# Reading the interface of a minibinder and an imelysin-like protein

The target is an imelysin-like domain-containing protein from Myxococcia, possibly a single domain of it: MFRLTSTIALVALLLGCGRGKNQAVTVTPHETLIDEEALPGDPFGAASGAYERLREVTDEALAQPWSGKLEEFGPWLEAQTVAVERSLGLLKALRVGPADVYAVANGRIALVYQQIATSLTEASVVAEREGYDADWKDQENRIWEQANAFWARCVRGCAMAGTHLDAWDLRCRHGLVNSEAKLQP

The starting design is a 66-residue minibinder: RRKREIKRMERELAKELKKNGVSPEMIAFVVSIFKFFLAMSPKSDDDVRIIFKIFLKNFFRAERRR

Computed backbone of the complex, before any changes:
Amino acid sequence: MFRLTSTIALVALLLGCGRGKNQAVTVTPHETLIDEEALPGDPFGAASGAYERLREVTDEALAQPWSGKLEEFGPWLEAQTVAVERSLGLLKALRVGPADVYAVANGRIALVYQQIATSLTEASVVAEREGYDADWKDQENRIWEQANAFWARCVRGCAMAGTHLDAWDLRCRHGLVNSEAKLQP
Amino acid sequence: RRKREIKRMERELAKELKKNGVSPEMIAFVVSIFKFFLAMSPKSDDDVRIIFKIFLKNFFRAERRR
């Protein structure tokens, strides 16, 4: 695989040419289901400054995939950690605001956790090829549990909204099923 | 106080990994993941020690299964 951490973005480039619907159980990626480069646009008009900051922070984090070099993983993960911390702080302010904004914000955070989890899997493969045979599955699962929780919140919020969240509902449902599959024994 | 405890546990984690023959690159890799989980956890000194123990248990559980 050319790059496992950019499975979100790279799968969209290589394999992500649509996924008729989806089909959460379909593991074949295609562009409508796995297109990480084309997150749905914001389905609302004006949003609070807290949401706009959360979007900026999460966009920046998602635009910076891990390089694939083990020596760069630590600094990369530190930057991702800062983004998650800031996003969680901003999400707190959104909890009492419009439900559709809150749902989308949860989905954006889920994707950052997902990027971190997939990058850890890729880093473990690189480390194994360099002779470091350590099992990171428990740590990967703990990160996938976070992604799963935020995907679930997004799905619940989208389920209660009108059709303006249909694109985000689809995206969050596929993220939820994917994270659940990663957590199975 | 929390920063001091985190720094101490990072050094202890690195020492244990070094004793088990883990390279400096892999130690840095493990420590970065440890710091990530500390940043995401509830903010108490007990959480630092709990996460440290979980990391050692999980790492050495994988070795034991070989």

All structures and binding effects here are computed, not measured, and may be mistaken.

The binder lays its second helix across the target's helices. Its F29, I33 and F36 meet a hydrophobic surface that includes the target's F73, L77, L120 and W136, while its K35 forms a salt bridge with E78. Its third helix lies by the target loop running from Y132 to W136. Every substitution below is in the binder, and the residues it contacts are the target's.

## M26V/F37R

In the second helix, M26 rests on the target's A127 and Y132, and F37 on Q139, R142 and I143. Is the predicted effect of M26V/F37R on affinity positive, negative, or null?

Negative. The variant has no reliable placement on the target. Arginine puts a positive charge near R142 and valine shortens the reach at 26, so either could be responsible.

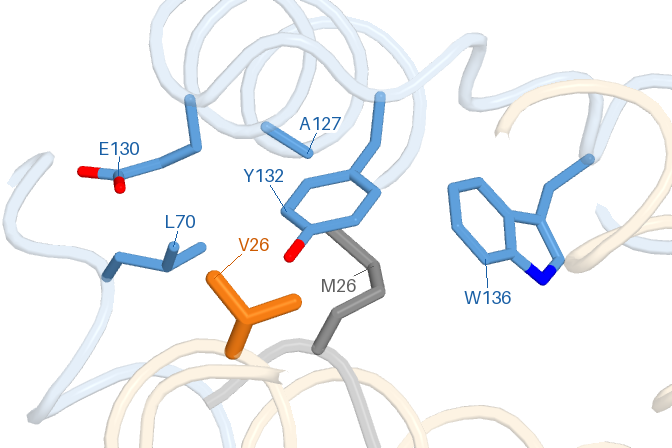
M26V near the target's A127 and Y132, with the old side chain gray, the new one orange and target residues blue. Dashes in these pictures mark polar contacts in a single prediction; the description keeps to bonds found in a majority of the models.

## M26I/A62Q

M26 again starts against A127 and Y132, while the binder's loop residue A62 only grazes D135. Would M26I/A62Q be expected to bind less well than the starting design?

No, it is predicted to bind better, and becomes the best design so far. I26 keeps the Y132 contact, and Q62 reaches D133 and A134. The longer glutamine may help by engaging the target's loop, though isoleucine could share the credit.

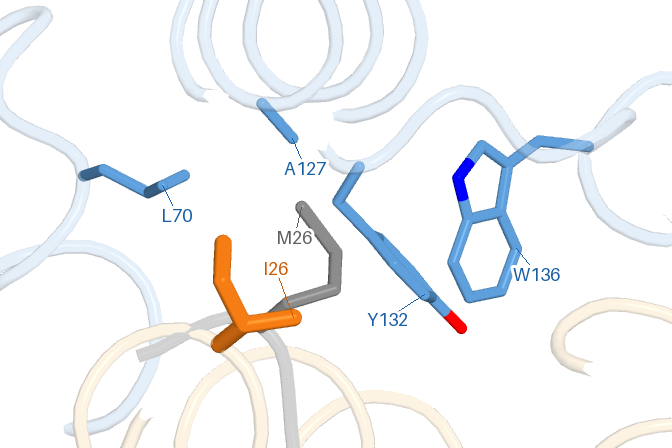
M26I with the target's L70, A127, Y132 and W136.

## F36Q/F55P

F36 sits among the target's L77, T81, I116 and I143, and F55, in the third helix, leans on W136 and Q139. Can you tell whether F36Q/F55P improves or worsens predicted binding?

It worsens it greatly, leaving no dependable pose. Glutamine brings a polar amide into greasy surroundings, and proline tends to break helices. Both are plausible causes.

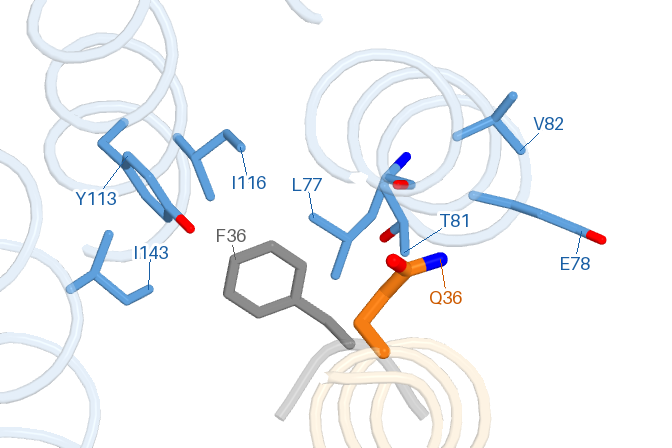
F36Q, with the variant laid onto the earlier design's pose, near the target's L77, T81, I116 and I143.

## F29D/I51T

F29 nestles against the target's L70, F73, A123 and W136, whereas I51 in the third helix hardly reaches R142. Does F29D/I51T weaken or strengthen the modelled grip?

It weakens it sharply, and the binder's position becomes uncertain. Burying a charged aspartate among nonpolar side chains is costly, making F29D the likelier cause, although I51T may also disturb the fold.

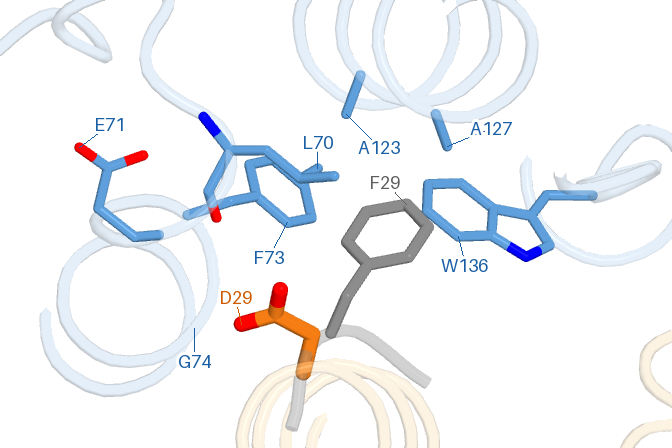
F29D among the target's L70, F73, A123 and W136.

## V30W/M40V

V30 touches the target's W136, and M40, late in the second helix, extends to V84, E85 and Y113. Is the computed effect of V30W/M40V positive, negative, or null?

Strongly negative, with no trustworthy pose. Tryptophan may be too bulky beside W136, and valine may be too short to replace methionine.

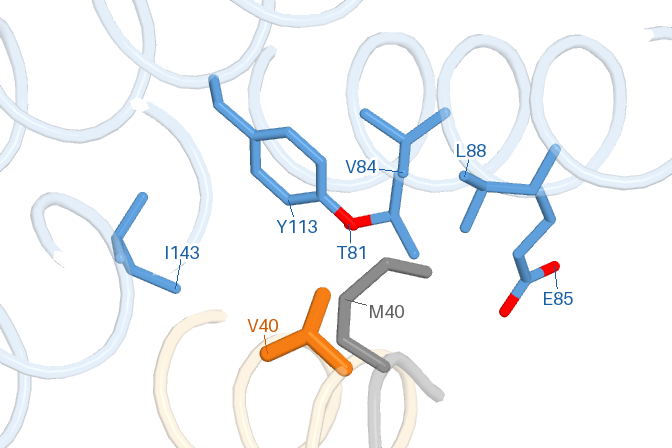
M40V with the target's V84, E85 and Y113.

## F55Y/N58S

F55 lies against W136 and Q139, and the binder's nearby N58 brushes D135 and Q139. Would F55Y/N58S be predicted to bind less well than the best design so far?

Yes, less well, and no convincing arrangement emerges. Tyrosine's added hydroxyl may fit poorly, or serine may be too short to reach the target. There are no dependable contacts to decide between them.

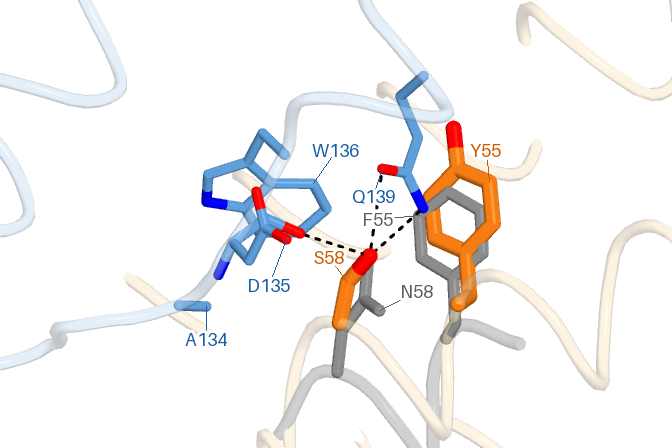
F55Y and N58S by the target's D135, W136 and Q139.

## S32A/R65W

S32, in the second helix, faces the target's G74, while R65 in the binder's tail forms a salt bridge with D133. Does S32A/R65W improve or worsen predicted binding?

Neither; it looks neutral and is not kept. A32 touches both G74 and L77, but W65 scarcely meets D133. A small packing gain might offset the lost salt bridge, or both changes may matter little.

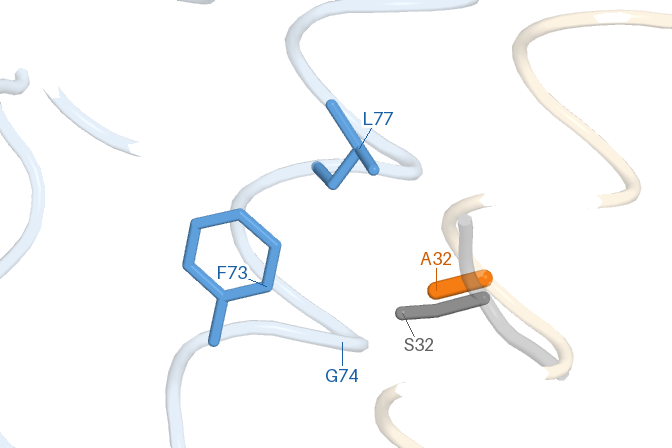
S32A facing the target's F73, G74 and L77.

## E25D/F36Y

The binder's E25 touches L70 and hydrogen-bonds to the backbone of E71, close to the like charges of E71 and E130. F36 contacts L77, T81, I116 and I143. Does E25D/F36Y weaken or strengthen the expected grip?

Neither; the predicted grip is essentially unchanged, and the variant is set aside. D25 only skims E71. Y36 loses T81 but keeps the other partners and hydrogen-bonds to Q146. Elsewhere, Q62 gains a hydrogen bond to the G131 backbone and M40 loses Y113. Unlike glutamine, tyrosine preserves the ring, which may be why it is tolerated.

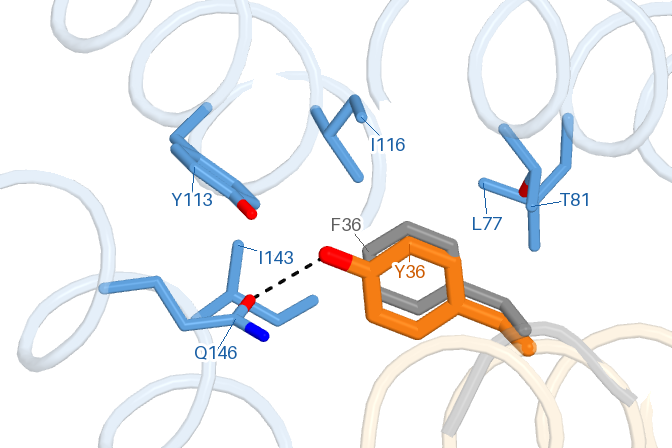
F36Y with the target's L77, I116, I143 and Q146.

## F55M/R61Q

F55 contacts W136 and Q139, while the binder's loop residue R61 makes only glancing contact with D135. Is the predicted effect of F55M/R61Q positive, negative, or null?

Negative, and the pose is unresolved. Flexible methionine may be a poor stand-in for a flat ring against W136, though removing a positive charge near the acidic loop could also hurt.

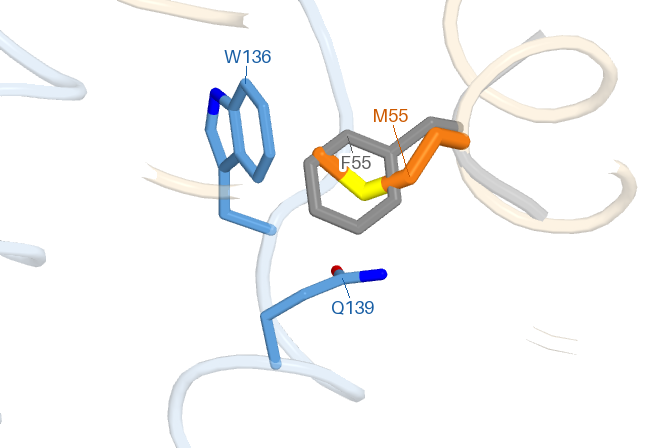
F55M, with the variant laid onto the earlier design's pose, beside the target's W136 and Q139.

## S32A/S41F

S32 faces G74, and S41, in the loop after the binder's second helix, has no lasting contact with the target. Would S32A/S41F be expected to bind less well than the best design so far?

No, it is predicted to bind better, and both substitutions carry forward. A32 stays against G74, while F41 lies along R142 and Q146. Since S32A was earlier part of a neutral pair, the new ring is the likelier contributor, though neither change is tested alone.

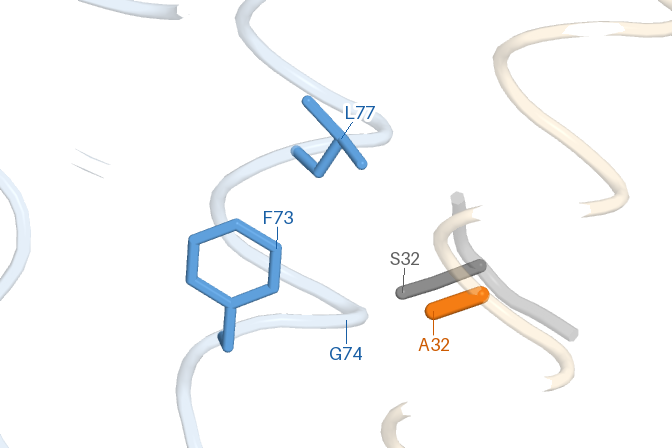
S32A beside the target's F73, G74 and L77.

## I33F/M40L

I33, midway along the second helix, meets the target's F73, L120 and W136. M40 now touches T81, V84 and Y113. Can you tell whether I33F/M40L improves or worsens computed binding?

It worsens it by a wide margin. F33 trades F73 for Q139, and L40 loses Y113. The binder's F37 also loses I143, although F29 gains L120 and F41 gains I143. The larger ring may upset the central packing, and leucine may lack methionine's reach.

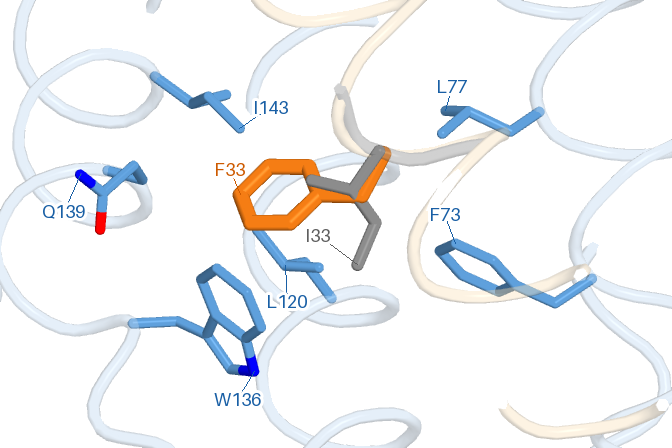
I33F among the target's F73, L120, W136 and Q139.

## I26V/F37A

I26 rests on the target's Y132, and F37 covers Q139, R142 and I143. Does I26V/F37A weaken or strengthen the predicted grip?

It weakens it severely. V26 still touches Y132, but A37 holds no stable contact. The binder shifts, with I33 leaving F73 and F29 reaching L120. Losing the ring at 37 seems the main cost, although valine at 26 has now appeared in two losing pairs.

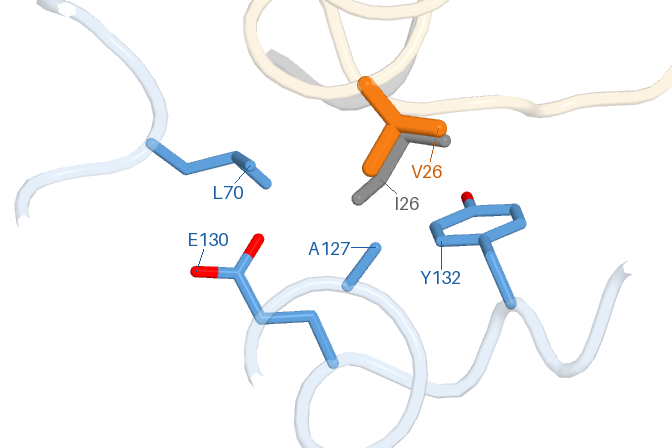
I26V near the target's L70, A127, E130 and Y132.

## I33L/N58K

I33 contacts F73, L120 and W136. In this design, the binder's N58 hydrogen-bonds to Q139 and the backbone of D135. Is the modelled effect of I33L/N58K on affinity positive, negative, or null?

Positive, so this becomes the best design so far. L33 exchanges F73 for L77 and keeps its other partners. K58 retains both hydrogen bonds and also lies against W136. Nearby, I26 gains L70, F29 gains L120 and A32 gains L77, while F29 loses L70 and A127 and V30 loses Y132.

Leucine may allow repacking without phenylalanine's bulk, and lysine offers a long carbon chain with a polar tip. Either could account for the gain.

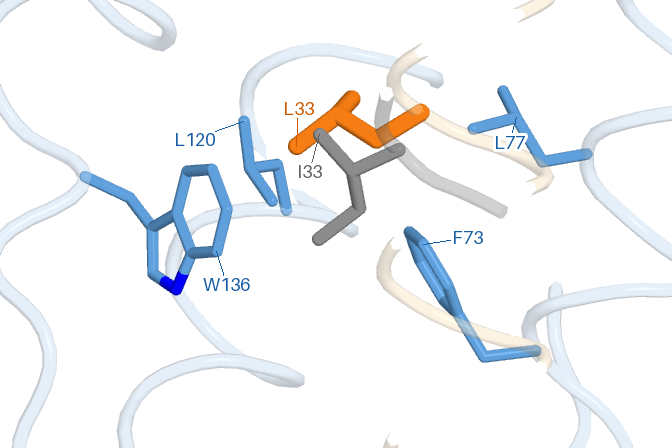
I33L with the target's F73, L77, L120 and W136.

## F37W/F55V

F37 lies over Q139, R142 and I143, and F55 against W136 and Q139. Would F37W/F55V be predicted to bind less well than the best design so far?

Yes, far less well, with no credible pose. Tryptophan may overfill one site while valine underfills the other. Every replacement at either position has accompanied a predicted loss, though always with a second substitution.

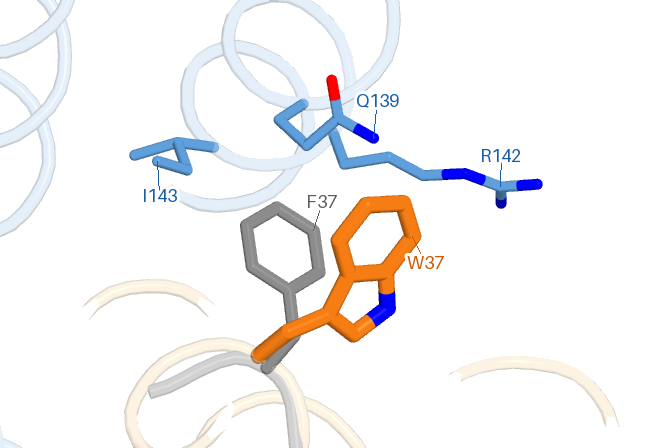
F37W by the target's Q139, R142 and I143.

## A39V/F52Q

A39, near the end of the second helix, touches the target's E85, while F52 in the third helix makes no persistent target contact. Does A39V/F52Q improve or worsen predicted binding?

It improves it, and both substitutions are kept. V39 touches T81 as well as E85. The binder's F36 gains V84, and M40 moves from V84 and E85 to I143. Valine plausibly fills spare room. Q52 stays clear of the target, so contacts cannot explain any part it plays.

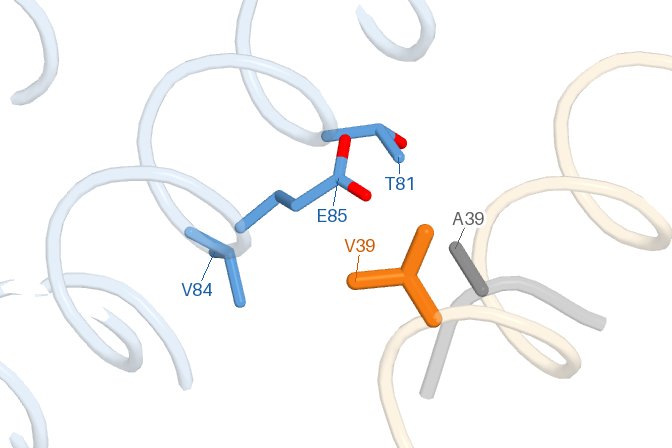
A39V with the target's T81, V84 and E85.

## The resulting design

The best design overall carries M26I/S32A/I33L/A39V/S41F/F52Q/N58K/A62Q: RRKREIKRMERELAKELKKNGVSPEIIAFVVALFKFFLVMFPKSDDDVRIIQKIFLKKFFRQERRR

It is predicted to bind far better than the starting design, with a confidently modelled interface.

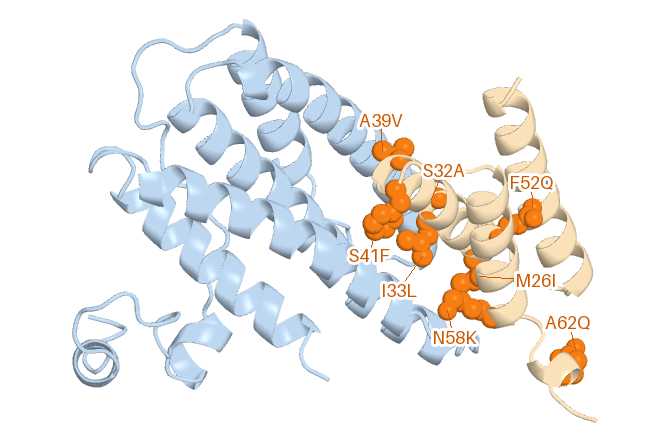
The final complex, with the target pale blue, the binder pale orange and side chains that differ from the start as orange spheres.

## What this target wants from a binder

The predictions favor a helix with a broad hydrophobic face. Binder F29 and L33 cover the target's L120 and W136, with I26 and V30 alongside. Position 36 suits phenylalanine, or perhaps tyrosine, against L77, I116 and I143. Phenylalanine is favored at 37 and 55 around Q139, and methionine at 40 by Y113.

Around this core, the favored designs have small alanine at 32 facing G74, valine at 39 by T81 and a ring at 41 against R142. Lysines supply polar contacts, from 35 to E78 and from 58 to Q139 and the D135 backbone.

The predictions argue against charge or a polar amide in place of the core rings, extra bulk at 30, 33 or 37, shorter side chains at 37 or 40, and replacing F55. Because every variant pairs two substitutions, these preferences remain inferences.